User: What surface of the DUF1937 domain-containing protein from the Parcubacteria group does this nanobody cover?

Target: MNSQRLTTKSAGAEKSLFELALQAIKEIEVKKGSVIQFCGPISTGGFGNIDENIECISSTIQAAEKIGIPVFNQMAYERRMDLILENHTGYDYPLLEFFYKPILESGKIGALLFLPLWETSVGSKWEHDFAKSINIPVFYLEGPFIVEIRTIYEKIKSPS

Starting nanobody: QVQLVESGGGSVQPGGSLRLSCVVSGYTSSRAIIGWFRQVPGKGLEWVSGIARRSGSTYYADSVKGRFTISQDNAKNTVYLQMNSLKPEDTAMYYCAAIVKDDTTGLPTSYWGKGTQVTVSS

Folding the sequences together gives this model.
């Protein structure tokens, strides 16, 4: 093992995020069918307001779930991640490295669907570039979202 | 319901400047982000810049940062894109888009203008 010990607080946060990622992977694995993840502004970008950004991505997730599409709902983990990182300053790169990266690398996410203006969000740009680097399909939403989401899902659920 | 009309495109020499305008009607200022996108024929859309109408937050693609400035005049419901130090690779059809949260569904919805051509050549 070549890792250096960081501060006790930093190491604890990284471990807690990874444990949440393992929990998320297990929840994804039990879903029936190919699972999608929505990406868009949360803490950065978008409307320039966290509550409005969260409202948009949460409503999009909820709409897809309502029509029976299996979704990884990362917003269900938001409060726990906020608590783990409550004293972290600067951009939350540990979130990307220890929560999102393991989930994407698990092979359990069938596609990423990007909300409008995802390009304004640091987190969404990272997810975009990483997903492309490991060949996870990416799609872009413009509206009307329900029709687009259903059409995209039919493309990705067609197993060989 | 939401309508966008772009203007201000044209032909200019490298190093020149243009100002694009986007007049927006039929939306509430509290829930809109206005963005500029561009497209070269046969290629995909490229996001260029955006402004959140309520907060005034501005966003730029790396390829235009420092050269382009987005601004708004709320009294006229107009968003501007000042493009300086133009390069041949900036040649494209420029589209204005509004991302508006649907009050009924809560979903973001995109509205697009018809575009205005920008050509940078000697």
């Amino acid at each position: 093992m070549n890792s250096q010990r960081l501060t006790t607080k930093s190491a604890g946060a990284e471990k807690s995020l990874f444990e949440l990622a393992l929990q998320a992977i297990k929840e994804i694995e039990v879903k029936k069918g190919s699972v999608i993840q929505f990406c868009g502004p949360i803490s950065t970008g978008g409307f320039g307001n966290i509550d409005e950004n969260i409202e948009c991505i949460s409503s999009t997730i909820q709409a897809a779930e309502k029509i029976g599409i299996p979704v990884f709902n990362q917003m269900a983990y938001e409060r726990r991640m906020d608590l783990i990182l409550e004293n972290h300053t600067g951009y939350d790169y540990p979130l990307l490295e220890f929560f999102y990266k393991p989930i994407l690398e698990s092979g359990k996410i069938g596609a990423l669907l990007f909300l409008p203006l995802w390009e304004t969000s640091v987190g969404s740009k990272w997810e975009h570039d990483f997903a492309k680097s490991i060949n996870i399909p990416v799609f872009y939403l413009e509206g009307p979202f329900i029709v687009e989401i259903r059409t995209i899902y039919e493309k990705i659920k067609s197993p060989s | 319901q939401v309508q966008l009309v772009e203007s201000g495109g044209g032909s200019v020499q490298p190093g020149g400047s243009l100002r694009l305008s986007c007049v927006v009607s039929g939306y509430t200022s509290s829930r809109a982000i206005i963005g500029w996108f561009r497209q070269v024929p046969g290629k995909g859309l490229e996001w260029v810049s955006g402004i959140a109408r309520r907060s005034g937050s501005t966003y730029y693609a790396d390829s235009v940062k420092g050269r382009f400035t987005i601004s708004q005049d709320n009294a006229k419901n107009t968003v501007y894109l000042q493009m300086n130090s133009l390069k041949p690779e900036d040649t494209a059809m420029y589209y204005c888009a509004a991302i508006v949260k649907d009050d009924t569904t809560g979903l973001p919805t995109s509205y697009w203008g018809k575009g205005t051509q920008v050509t940078v050549s000697s």

Model: It covers the target's G45 to G48 loop, a helical face from E52 to A63, a patch from P116 to T120, and the area around E142 and F145. The nanobody's CDR2 meets the loop, while CDR3 lies along the helix and reaches E142. Numbering is sequential along each chain. All structures and outcomes here come from computation, not measurement.

User: Taking the start as our reference, are the mutations L107M and S110N harmful or helpful?

Model: Neither, by prediction, so the reference stays. In CDR3, methionine keeps leucine's contacts with target S59, T60 and A63, trading I146 for F145. N110 retains the backbone hydrogen bond with target E142, which needs no particular side chain.

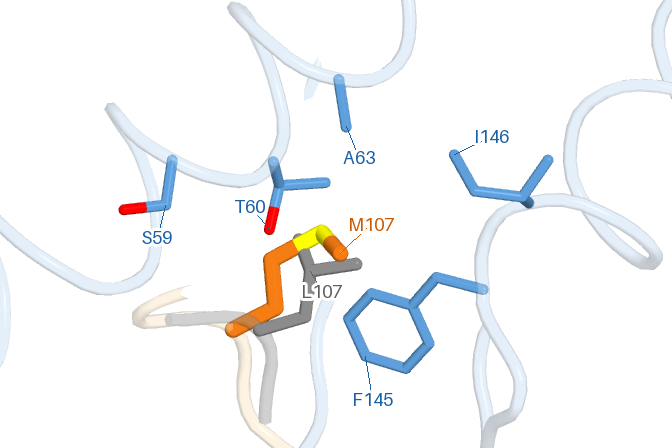
L107M beside target S59, T60, A63, F145 and I146, with the old side chain gray, the new one orange and target residues blue. The close-ups each come from a single predicted structure, whose polar contacts are dashed; only those that persist from model to model count as bonds in the text.

User: If the R54Y, S110E mutant were built, would it beat the reference?

Model: Probably not; it is predicted to fall far short. CDR2 loses the arginine that pairs with target E52, and position 110 puts an acid near target E142. Both could suit this acidic surface poorly, but no reliable pose emerges to confirm it.

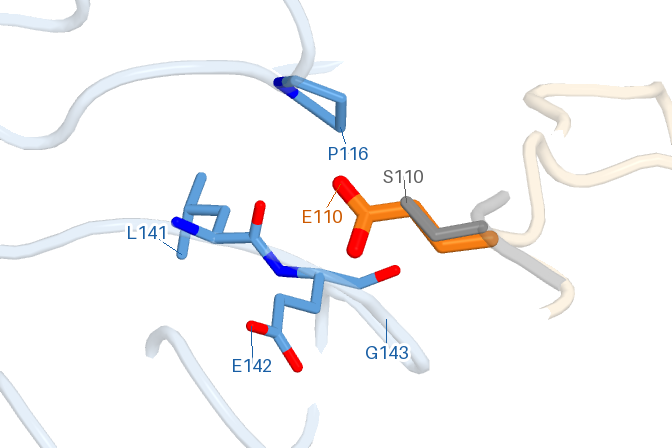
S110E, overlaid on the reference pose, near target P116, L141, E142 and G143.

User: Is the K101H, P108W mutant a tighter or looser binder than the reference?

Model: Looser, in the prediction. In the reference's CDR3, K101 forms a salt bridge with target E55, and P108 rests against target C56 and F145. The mutant's placement is uncertain, though tryptophan may be too bulky for the proline's space.

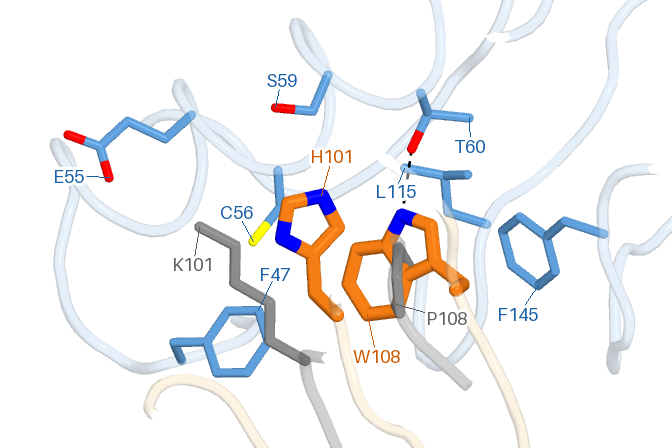
P108W and K101H among target F47, E55, C56 and F145.

User: Is the R54N, P108K mutant a poorer binder?

Model: Yes, it is predicted to be far poorer, with no dependable pose. Asparagine cannot keep the salt bridge to target E52, and lysine would bring charge to the nonpolar contact with target C56 and F145. Either could be responsible.

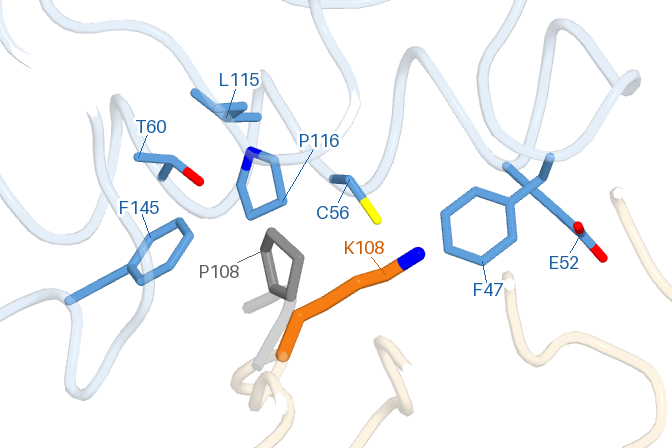
P108K, overlaid on the reference pose, near target C56, L115, P116 and F145.

User: Do R31Y and Y59V hurt or help?

Model: They hurt greatly, by prediction. In the reference, CDR1's R31 pairs with target E55, while CDR2's Y59 hydrogen-bonds to the backbone of target G45, G46 and G48. The mutant cannot be placed confidently, but it lacks both that charge and that long aromatic reach.

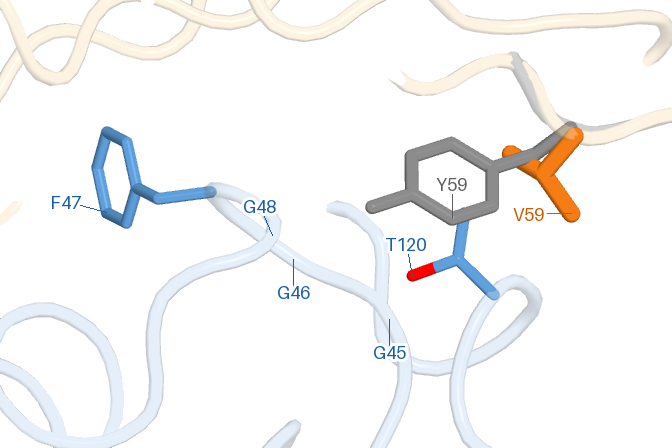
Y59V, overlaid on the reference pose, beside target G45 to G48 and T120.

User: Would a mutant with I99V and K101L outdo the reference?

Model: Most likely, by a large predicted margin, and it becomes the reference. In CDR3, V99 keeps isoleucine's contacts with target P116 and L117. L101 gives up the salt bridge to target E55, stays against C56 and gains F47, while binder S55 now meets target G48. Nonpolar packing may suit position 101 better than charge, though neither mutation is tested alone.

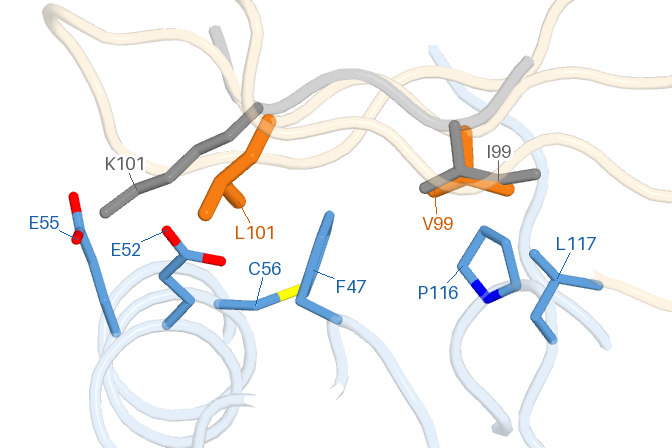
K101L and I99V among target F47, E55, C56, P116 and L117.

User: Relative to this new reference, do S57L and Y59N tighten or loosen binding?

Model: They are expected to loosen it. In CDR2, L57 sits more fully against target G48 than serine does, but N59 only grazes target G45 and T120, losing tyrosine's hydrogen bonds. Binder A52 and S55 also lose interactions with target F47, suggesting a weaker hold on the loop.

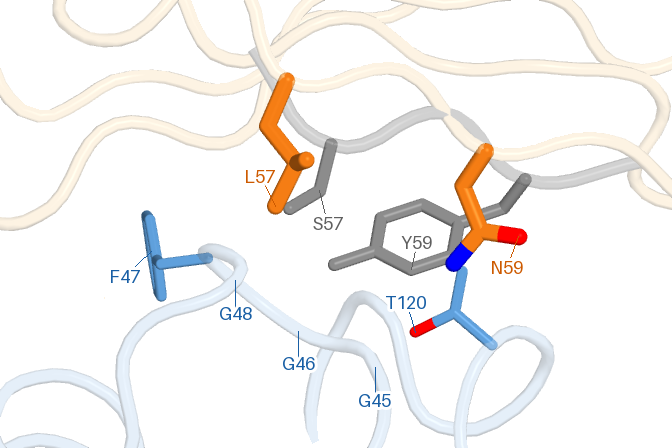
Y59N and S57L beside target G45 to G48 and T120.

User: Do A52F and L101Y make a poorer binder?

Model: Yes, a much poorer one, as modelled. CDR2's A52 and CDR3's L101 both touch target F47 in the reference. Two added rings might crowd it, although without a trustworthy pose that remains a guess.

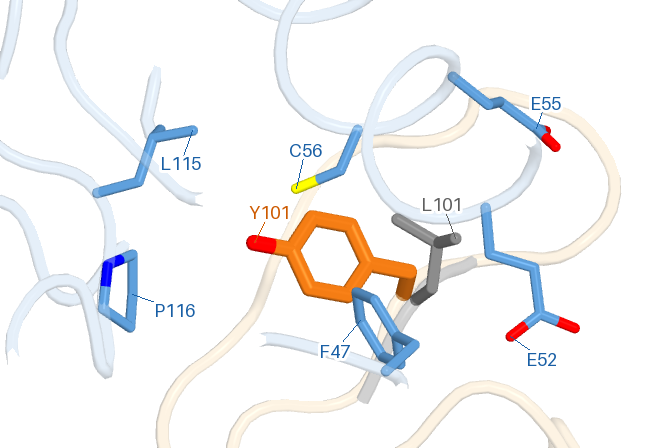
L101Y, overlaid on the reference pose, near target F47, E52, E55 and C56.

User: Is A52L with P108S harmful or helpful?

Model: Very harmful, the prediction suggests, and the binding geometry is unresolved. Leucine may overfill alanine's space beside target F47. Serine gives up the rigid proline ring that lies against target C56, P116 and F145.

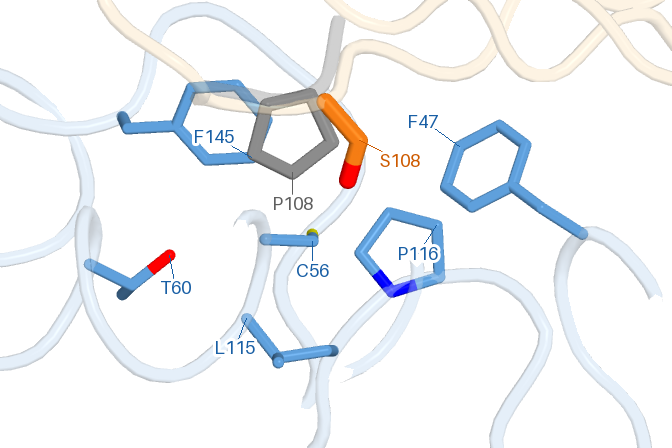
P108S near target C56, L115, P116 and F145.

User: Suppose the V99I, L101Y mutant were made. Would it beat the reference?

Model: Probably not; its computed binding is far weaker. The restored I99 still contacts target P116 and L117, but Y101 loses leucine's packing against target F47 and C56 and only brushes E55 and S59. This hints that the ring fits poorly, though isoleucine may contribute too.

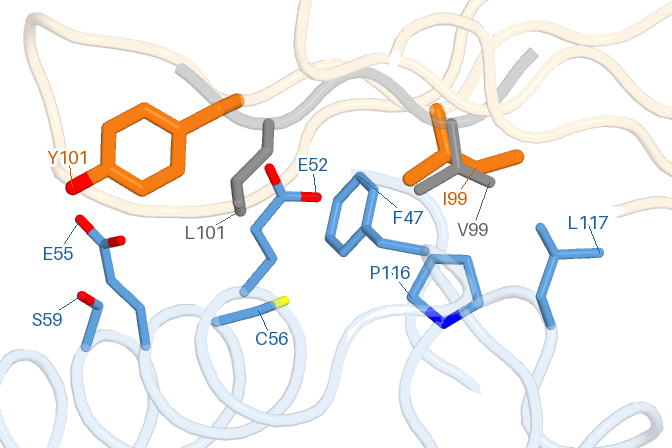
L101Y and V99I among target F47, E55, C56, S59, P116 and L117.

User: Is the G106Y, L107R mutant tighter or looser?

Model: Looser, as predicted from its model. Where CDR3's glycine makes little contact, Y106 leans on target E55 and bonds through its backbone to S59. However, R107 loses leucine's packing against target S59 and T60, and binder T105 loses its hydrogen bond to S59. The losses seem to outweigh the gains.

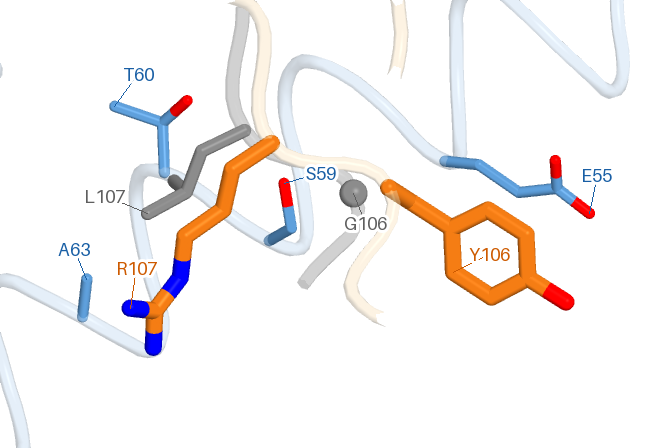
L107R and G106Y beside target E55, S59, T60 and A63.

User: Is the Y59L, V99A mutant poorer than the reference?

Model: Yes, far poorer by prediction. L59 touches target G45 but has none of tyrosine's hydrogen bonds to the loop, and binder S55 loses its bond to target F47. A99 keeps target L117 but loses P116. Both replacements may be too short.

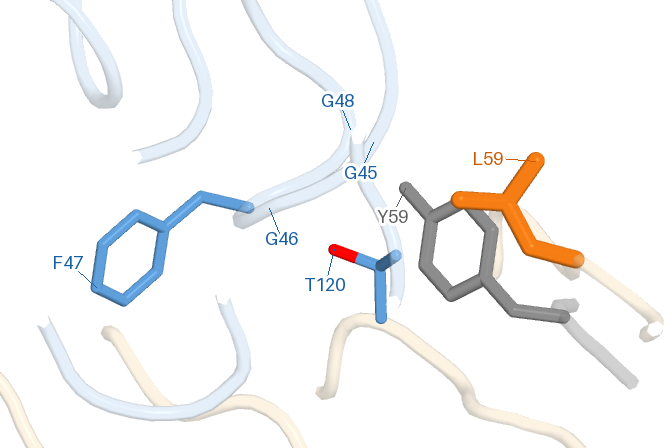
Y59L beside target G45 to G48 and T120.

User: Are A32V and T109Y harmful or helpful?

Model: Helpful, according to the prediction, and both join the reference. Position 32 in CDR1 only skims target F47 before and after. In CDR3, T109 grazes target E142, whereas Y109 has no lasting contact. The contacts do not explain the gain.

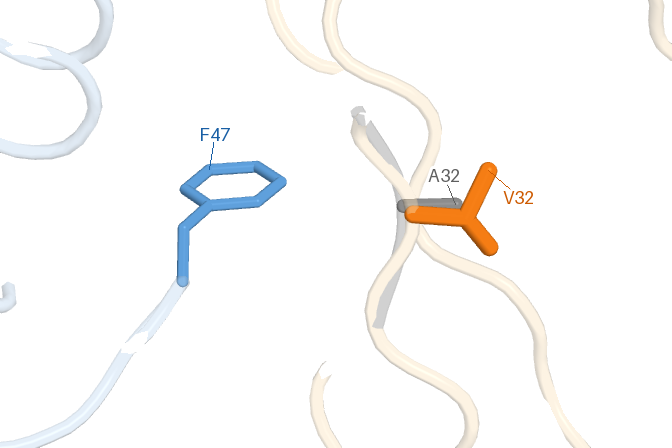
A32V near target F47.

User: If built, would the G35Y, Y109L mutant beat that reference?

Model: Probably not; it is expected to trail far behind. In CDR1, Y35 presses on target L117, which glycine hardly reaches, while the binder's framework F37 loses its own contact with L117. The ring may intrude there. Position 109 stays off the interface, but an indirect effect is possible.

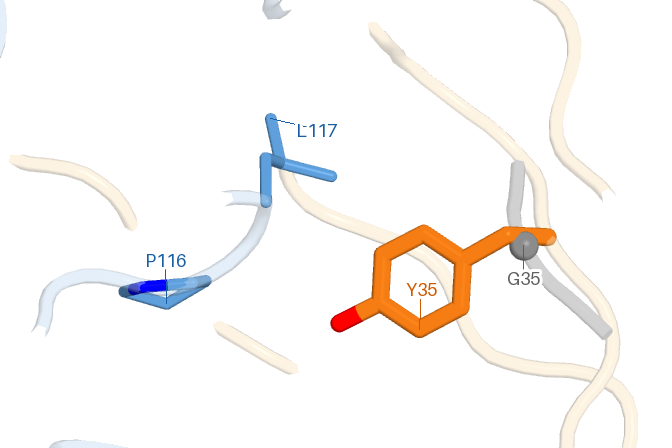
G35Y beside target P116 and L117.

User: Do I33V and R53L give a tighter or looser binder?

Model: Tighter, in the model, so this mutant becomes the reference. In CDR1, V33 keeps target F47 and L117 but drops G46, and binder F37 shifts from target L117 to E119. Position 53 in CDR2 has no stable target contact either way, leaving the improvement unexplained.

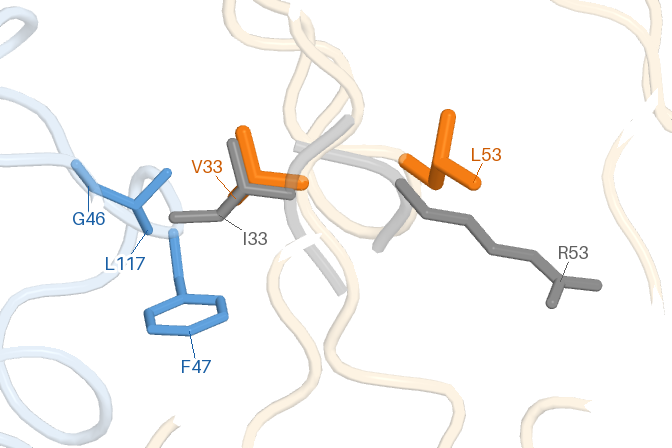
I33V and R53L with target G46, F47 and L117.

User: Is the A52Q, V99F mutant a poorer binder?

Model: Yes, predicted binding is much poorer. Q52 trades alanine's packing against target F47 for a hydrogen bond to its backbone, and F99 still meets target P116 and L117. Yet binder S55 and Y59 lose their bonds to target F47 and G45, respectively. The added bulk may push CDR2 out of position.

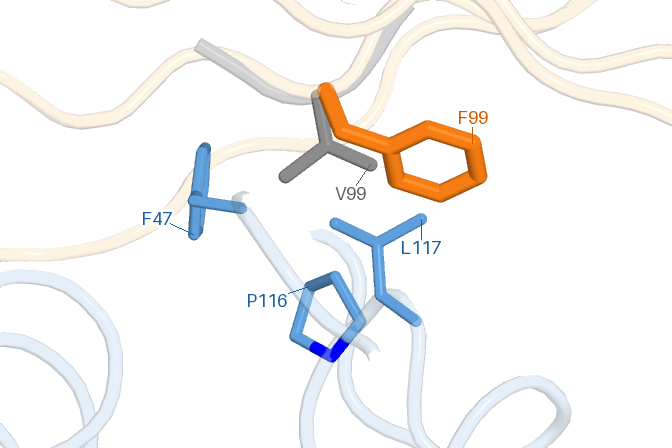
V99F beside target F47, P116 and L117.

User: Which design comes out best overall?

Model: The one carrying A32V, I33V, R53L, I99V, K101L and T109Y. It is predicted to bind far better than the start, with a confidently modelled interface.

Final nanobody: QVQLVESGGGSVQPGGSLRLSCVVSGYTSSRVVIGWFRQVPGKGLEWVSGIALRSGSTYYADSVKGRFTISQDNAKNTVYLQMNSLKPEDTAMYYCAAVVLDDTTGLPYSYWGKGTQVTVSS

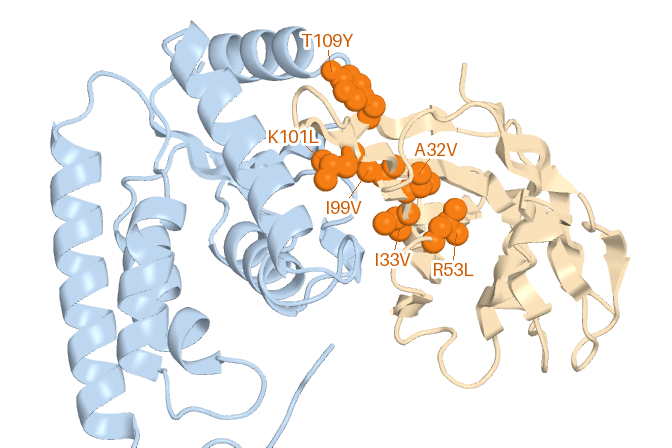
The final complex, with the target pale blue, the binder pale orange and side chains that differ from the start as orange spheres.

User: What does this target want from a binder?

Model: The predictions favor a compact nonpolar center. Binder V33, A52 and L101 surround target F47, V99 covers target P116 and L117, and P108 fits against target C56 and F145. Position 107 seems to suit leucine or methionine along the target helix.

Around that center, they favor polar anchors. Binder Y59 and S55 hydrogen-bond to the backbone of the target's glycine-rich loop, R31 and R54 pair with target E55 and E52, and the backbones of T105 and S110 bond to target S59 and E142.

Because the mutations come in pairs, individual preferences remain inferences. The predictions argue against enlarging binder positions 35 or 52, putting aromatic rings at 99 or 101, shortening Y59, replacing P108 or the anchoring arginines, and adding charge at 107 or an acid at 110.